Interviewer: The target is the tellurite resistance protein TerB from Hungatella.

Its sequence is: MAVKDDYVMRMIKDMARVLARLILGKDDINYVLPEDEEFTVIDNLYKKLITMADAGQINEAENILLDELEDRSSEYFEMAASFYLHLNEYDDEFLDSHQYSREEINEGIEHLGKEFGVDLGGAEKWI

The starting minibinder is: SKYNKEDVRIAIMILKYMILMAIAEGDKEKAKKYKEQLDKVYELIKNKDYKKLAEMSEEILKEFP

Predicted complex (target, then binder):
């Protein structure tokens, strides 16, 4: 299954990139914490969430992210996508050992896209 | 009577990815095609048609190495 795992990781990256193009008009997700500027509210949230996830509190971090989803700003979308891409860099052992999975990363990105107007289940509207 | 759940999950992810790519290309025929396949997979799961589910997910995986 290692070959399928590599494929899934790349597919998740591609999905995030395509969503950035559709939702933000950008070629890629380019969110990074500033080095020489003060943190915004979104920057502080991102820092908190990746700190929690790196410590193994992945589900807890995701729950906090989702609680803040009502913001629906472009900045929130880009930060949230970056959070899932950060999770996607973990290996399967780390994800599994903290009651999470690569499939949940994929589902999280799909849900994020849906909340910003890209609904894969509603593709019939395009006909 | 069992099927490979991992293969089915990956097939579903592939179909969703292909729908997304079709949307991004503005290709309504592709979007409809993959959406119909996705709906069929969910129908097979709901009806517990594990033989066709295994066959369909295997075909989907073969298309996307």
């Amino acid at each position: 299954m290692a070959v399928k795992d590599d494929y899934v990781m790349r597919m998740i990256k591609d999905m995030a990139r395509v969503l950035a193009r559709l939702i933000l008009g950008k070629d890629d997700i380019n969110y990074v914490l500033p080095e020489d500027e003060e943190f915004t509210v979104i920057d502080n949230l991102y820092k908190k969430l990746i700190t929690m996830a790196d410590a193994g509190q992945i589900n807890e971090a995701e729950n906090i992210l989702l609680d803040e989803l009502e913001d629906r700003s472009s900045e929130y979308f880009e930060m949230a996508a970056s959070f899932y891409l950060h999770l996607n860099e973990y290996d399967d052992e780390f994800l599994d050992s903290h009651q999470y999975s690569r499939e949940e990363i994929n589902e999280g990105i799909e849900h994020l896209g849906k909340e910003f107007g890209v609904d894969l289940g509603g593709a019939e509207k395009w006909i | 009577s069992k099927y490979n759940k991992e293969d089915v999950r990956i097939a579903i992810m592939i179909l969703k990815y292909m729908i997304l790519m079709a949307i991004a290309e503005g290709d309504k025929e592709k979007a409809k095609k993959y959406k119909e396949q996705l709906d069929k997979v969910y129908e097979l799961i709901k009806n517990k048609d594990y033989k066709k589910l295994a066959e369909m997910s295997e075909e989907i995986l073969k298309e996307f190495p």

Designer: All structures and binding changes here are computed predictions, not measurements.

Interviewer: Is L20F+I23M in the binder a neutral change for binding?

Designer: No, it is predicted to be very detrimental. In the parent, meaning the best design so far, L20 nestles among target M15, V18, L19 and L120, while I23 rests on target W126. The variant has no reliable pose. Phenylalanine may crowd that hydrophobic patch, though either mutation could be responsible.

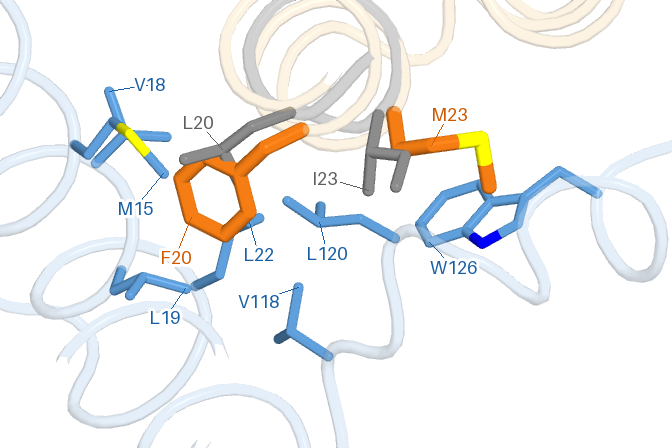
L20F+I23M overlaid on the parent's pose, with old side chains gray, new ones orange, and target residues including M15, L120 and W126 blue. In every panel, a dashed line is a polar contact in that particular model; the text counts only contacts that most of the models share.

Interviewer: Does F64M+P65W make the binder less sticky?

Designer: No, it is modelled as about equally sticky, so the parent stays. The binder's F64 lies against target Y7, which methionine only grazes. P65 brushes the same tyrosine, and tryptophan finds no lasting contact despite its size.

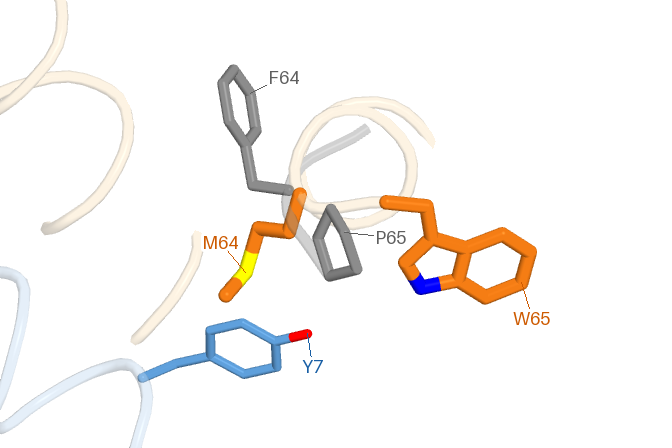
F64M+P65W beside target Y7.

Interviewer: Would M13N+L20V count as affinity maturation?

Designer: No, predicted affinity erodes sharply. The parent's M13 leans on target V8 and N106, along the same helix as L20. Shortening both side chains plausibly removes hydrophobic packing, but the variant cannot be placed with confidence.

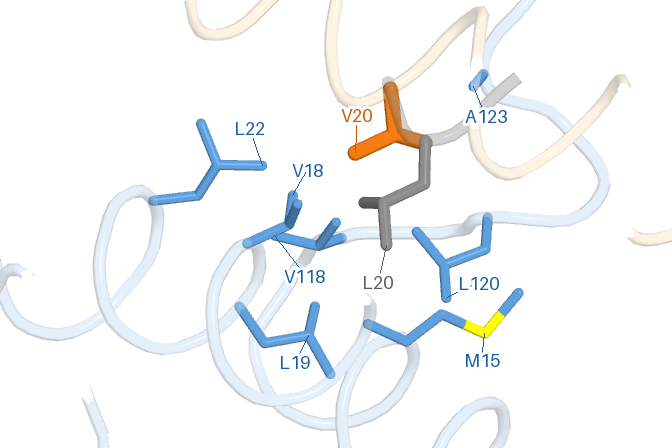
L20V near target M15, V18, L19 and L120.

Interviewer: How does E6L+M13S affect affinity?

Designer: Computed affinity drops steeply, leaving no dependable pose. Replacing binder E6 should relieve repulsion from target D5, but any benefit is outweighed, perhaps because a small, polar serine cannot cover target V8 as methionine does.

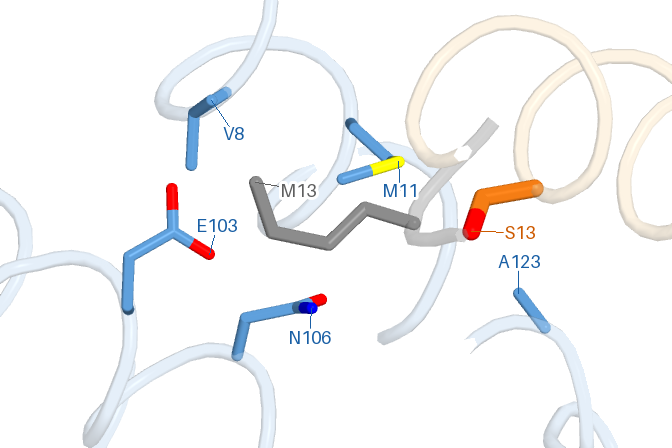
M13S with target V8, M11, E103 and N106.

Interviewer: Is M13N+I19L an improvement or a regression?

Designer: A large predicted regression. N13 hydrogen-bonds to target E103 and N106 but gives up the packing on V8. L19 keeps target L120 and adds A123, while binder M21 and K28 pick up target V18 and I127, respectively. These gains don't explain the decline; possibly hydrogen bonds, which compete with water, are a poor trade for methionine's packing.

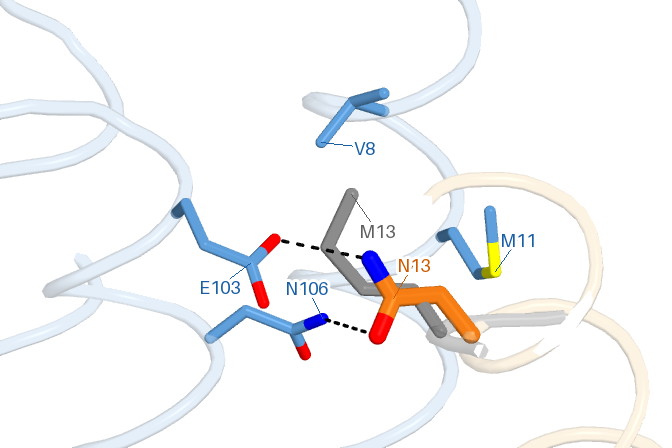
M13N among target V8, M11, E103 and N106.

Interviewer: Is M13N+K28F neutral?

Designer: No, the prediction is strongly unfavorable, with no trustworthy pose. K28, on the binder's second helix, only skims target W126 and I127 in the parent. Losing M13 is common to several poor variants, so I suspect it, although it isn't isolated.

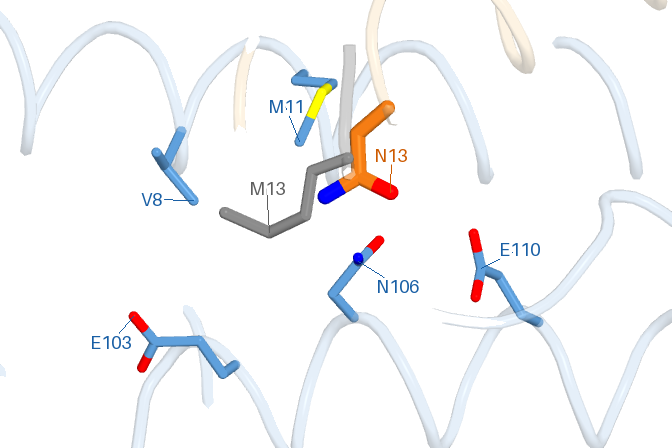
M13N with target V8, M11, N106 and E110.

Interviewer: With A24Q+L61F, does the binder lose stickiness?

Designer: Yes, it is predicted to be less sticky. A24 sits against target L22, whereas glutamine reaches target V18 and hydrogen-bonds to R21. On the binder's third helix, F61 loses leucine's faint touch on target K4. The new hydrogen bond apparently doesn't make up for what is lost.

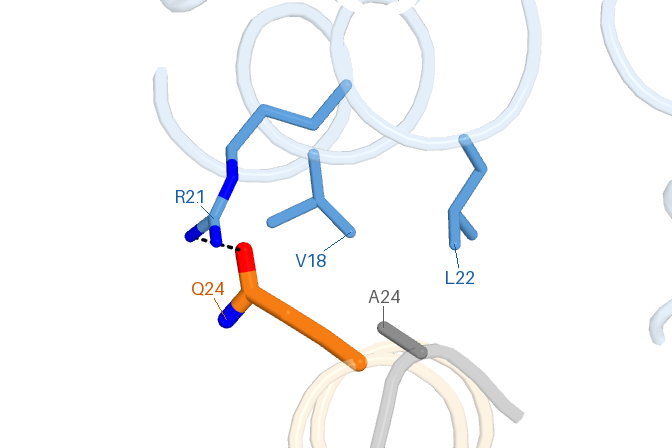
A24Q beside target V18, R21 and L22.

Interviewer: Does R9L+Y17R mature affinity?

Designer: No, modelled affinity falls a long way, and the pose is uncertain. Leucine cannot keep R9's salt bridge to target E103. Y17 covers target M11, D14 and M15 and hydrogen-bonds to D14; arginine might pair with the aspartate but probably suits the methionines less well.

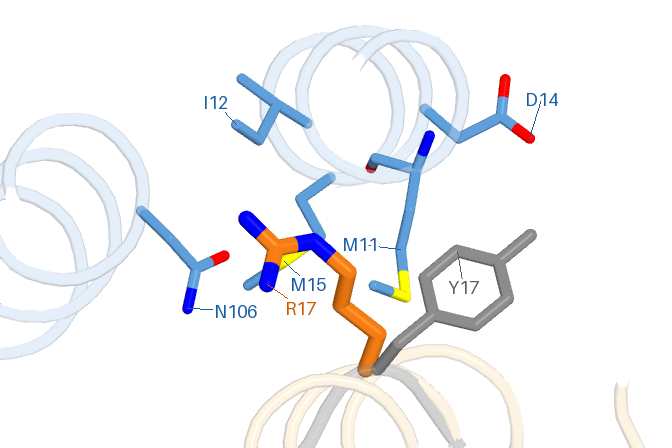
Y17R overlaid on the parent's pose near target M11, D14 and M15.

Interviewer: Evaluate the effect of Y17V+L20Y.

Designer: Expected affinity decreases greatly, with no convincing placement. Binder Y17 and L20 sit a helical turn apart, both contacting target M15. Valine may be too short at 17, while tyrosine brings bulk and a hydroxyl to the nonpolar surroundings of 20.

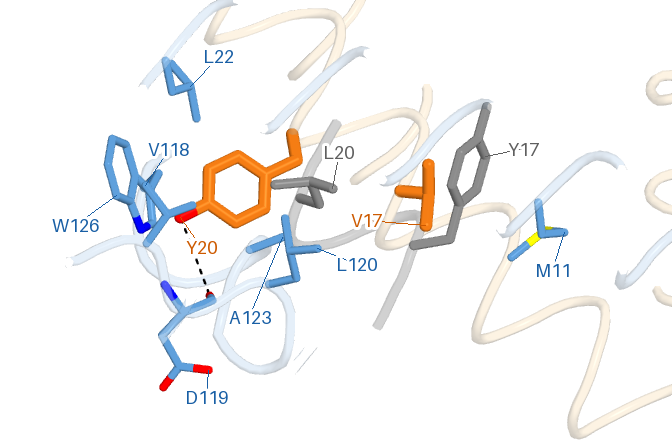
Y17V+L20Y with target M11, L22, V118 and L120.

Interviewer: Is R9E+Y17R a gain or a loss against the parent?

Designer: A heavy predicted loss. No firm pose emerges, but reversing the charge of binder R9 would turn attraction to target E103 into repulsion. Arginine also replaces Y17's ring again, so the two costs can't be separated.

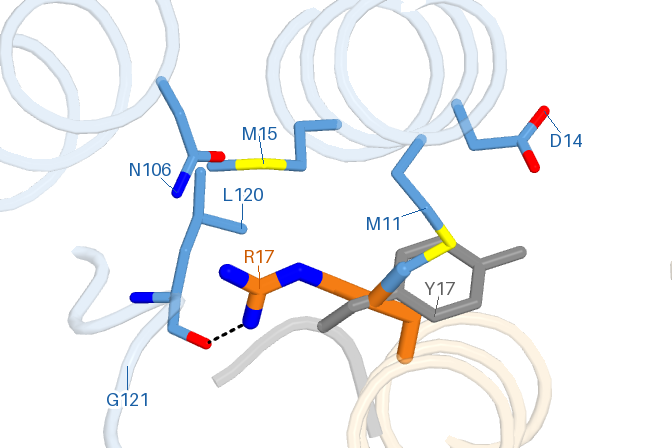
Y17R near target M11, D14, M15 and N106.

Interviewer: Does K16E+F64Y leave binding unchanged?

Designer: No, it is computed to be highly detrimental, and its placement is unresolved. The parent's K16 forms a salt bridge with target E110, which glutamate would likely repel. That seems more disruptive than adding a hydroxyl to the ring beside target Y7.

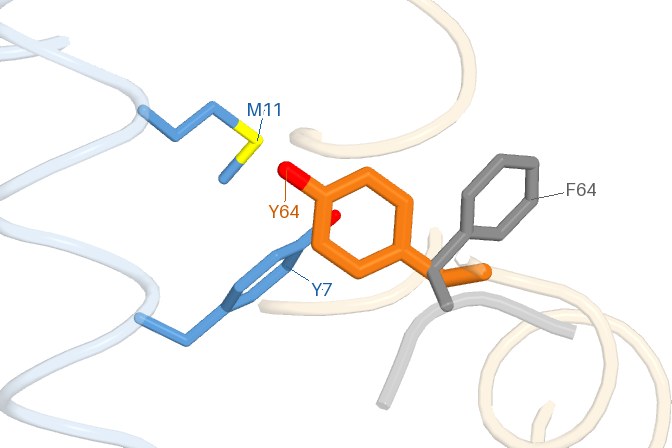
F64Y overlaid on the parent's pose beside target Y7 and M11.

Interviewer: Is the L20Y+I23W variant less sticky?

Designer: Yes, far less in the prediction, with no credible pose. Large aromatics replace the aliphatic side chains that meet the target's M15 patch and W126. As with L20F+I23M, I infer that fit matters more here than extra surface.

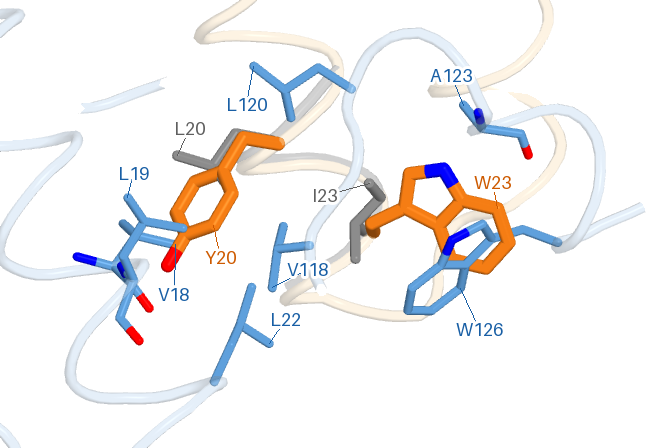
L20Y+I23W overlaid on the parent's pose near target V18, L120 and W126.

Interviewer: Would you call M13W+Y17M affinity-maturing?

Designer: No, it severely erodes predicted affinity. Tryptophan may be too broad for M13's place by target V8 and N106, and methionine at 17 cannot keep tyrosine's hydrogen bond to target D14. Without a reliable pose, neither explanation is secure.

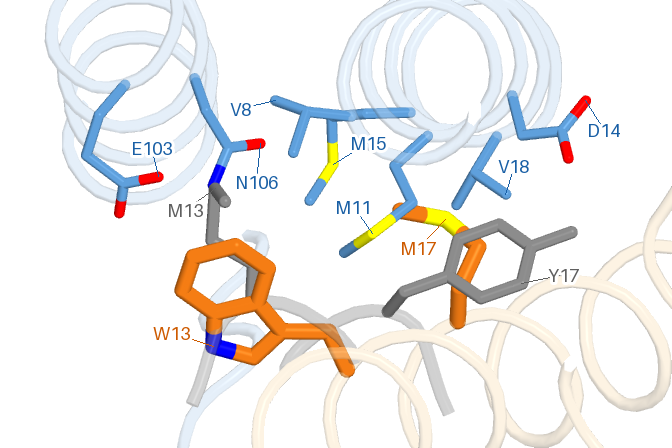
M13W+Y17M with target V8, M11, D14 and N106.

Interviewer: What does I14P+A24L do to affinity?

Designer: Modelled affinity plunges, and no clear pose remains. I14 touches target M11 from the middle of the binder's first helix, where proline would likely disrupt backbone hydrogen bonding. Leucine may also overfill alanine's space against target L22.

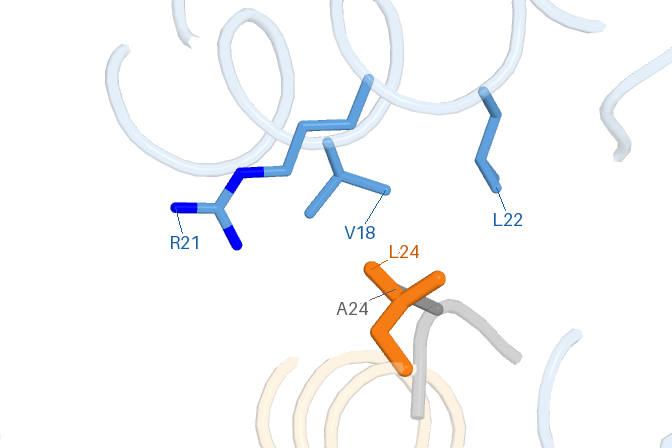
A24L beside target V18, R21 and L22.

Interviewer: Does L20I+K28E improve on the parent or regress?

Designer: It is predicted to regress badly, with its placement in doubt. Isoleucine matches leucine in size but branches closer to the backbone, which may spoil the fit among target M15, V18 and L120. Binder K28 has only glancing contacts, but its charge reversal could matter too.

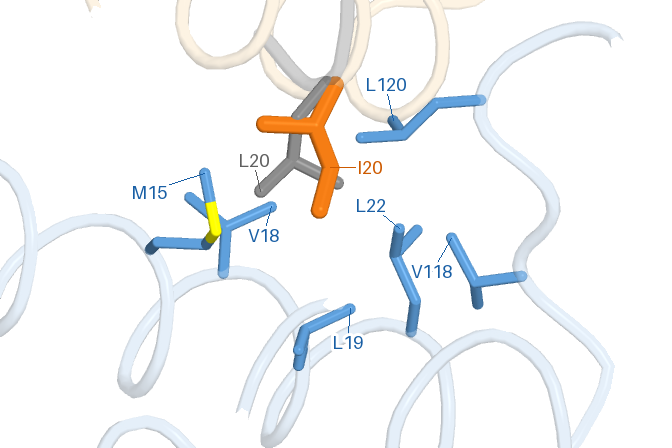
L20I among target M15, V18, L19 and L120.

Interviewer: The parent is still the starting design. Is Y17L+L61A neutral?

Designer: No, it is predicted to be highly beneficial, and it becomes the parent. L17 keeps packing against target D14 and M15, losing the hydrogen bond and the M11 contact. A61 grazes target Y7 instead of K4. Binder I10 gains target Y7, and L20 trades target L19 for L22 and V118. The smaller side chains may let the helix settle more snugly, though neither can take sole credit.

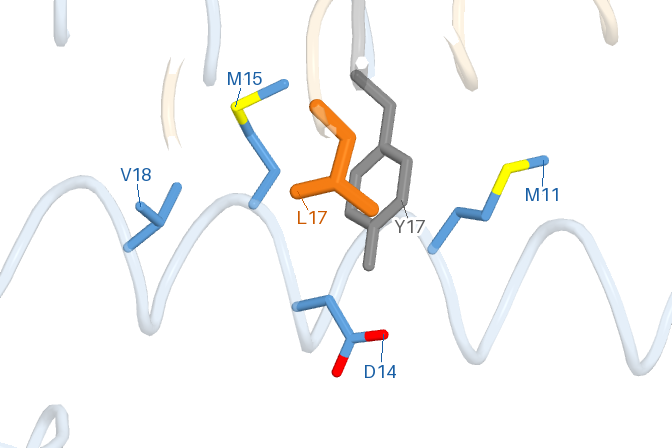
Y17L with target M11, D14, M15 and V18.

Interviewer: Does adding I14V+F64Y make this parent less sticky?

Designer: No, it is modelled as stickier, and both mutations carry forward. V14 keeps target M11 but lets go of Y7, and binder L17 now reaches M11 too. Y64 retains phenylalanine's packing on target Y7 and M11 and its backbone hydrogen bond to Y7. It adds packing and hydrogen bonds with target R10 and D14, plus hydrogen bonds to the backbone of R10 and M11. That network plausibly drives the gain and points to K16E as the trouble in the earlier step, although the parent differs.

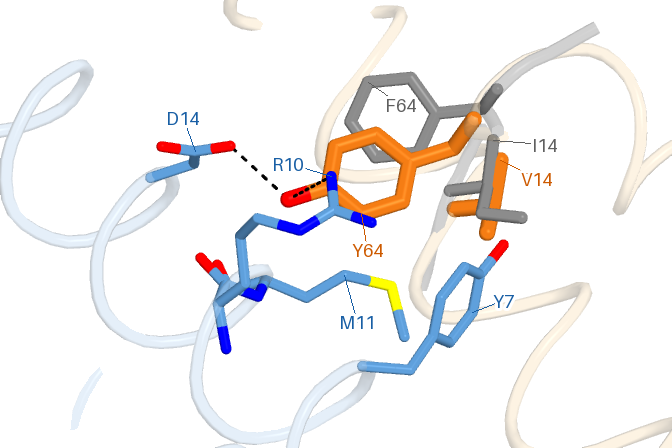
I14V+F64Y with target Y7, R10, M11 and D14.

Interviewer: Would I19T+M21E mature affinity?

Designer: No, predicted affinity stays about flat, so neither is kept. T19 still meets target L120, and E21 still meets target V18, though its charge now lies near target D14. The preserved packing may explain the tolerance.

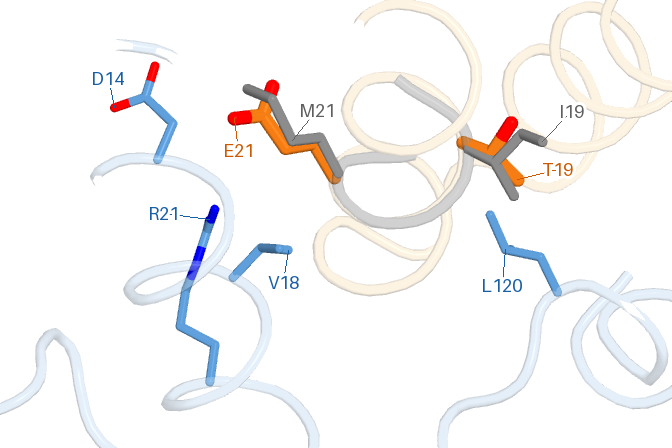
I19T+M21E near target D14, V18, R21 and L120.

Interviewer: What is the effect of D7N+E25D?

Designer: Computed affinity decreases sharply, so the parent stands. N7 loses aspartate's salt bridge to target K4, while D25 forms one with target R21 where E25 has no stable partner. The binder shifts: K16 and I19 reach target A123, and K16 hydrogen-bonds to the backbone of target G121. Meanwhile I10 and M13 leave target V8, and M13 also leaves target N106. The original bridge may help hold that end of the helix in place.

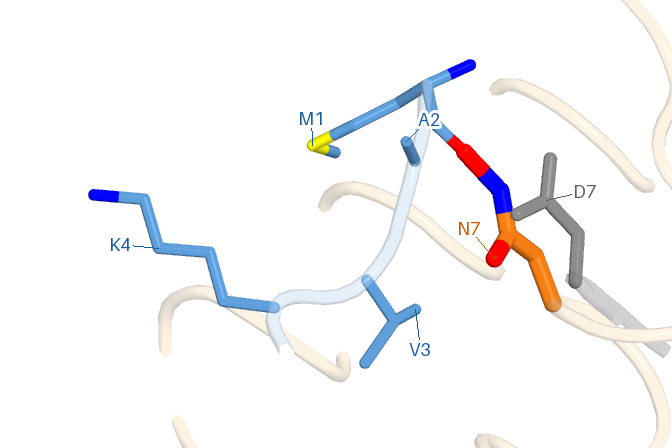
D7N beside target M1, A2, V3 and K4.

Interviewer: Which design comes out best overall?

Designer: The one carrying I14V+Y17L+L61A+F64Y, which has a confidently modelled interface and is predicted to bind far better than the start.

Its sequence is: SKYNKEDVRIAIMVLKLMILMAIAEGDKEKAKKYKEQLDKVYELIKNKDYKKLAEMSEEIAKEYP

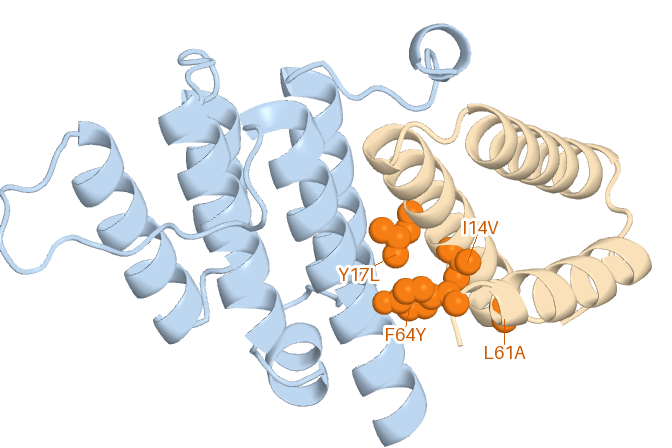
The whole final complex, with the target pale blue, the binder pale orange, and side chains that differ from the start as orange spheres.

Interviewer: What does this target want from a binder?

Designer: The predictions favor a helix with a nonpolar, non-aromatic face: I10 and M13 on target V8, V14 and L17 on target M11, L20 among target M15, V18, L22, V118 and L120, I23 on target W126, and a small A24 against target L22. Complementary charges flank that face, with binder D7, R9, K16 and K35 pairing with target K4, E103, E110 and E124, respectively. At the binder's tail, they favor alanine at 61 and a tyrosine at 64 that hydrogen-bonds to target R10 and D14.

They disfavor replacing binder M13 or L20, enlarging 23 or 24, putting proline in the helix, or removing or reversing the charges at 7, 9 and 16. The mutations all come in pairs, so these individual preferences are inferences. Still, new polar contacts accompany weaker predicted binding where they displace packing on target V8 or L22, and stronger predicted binding where, as at 64, they add to packing already there.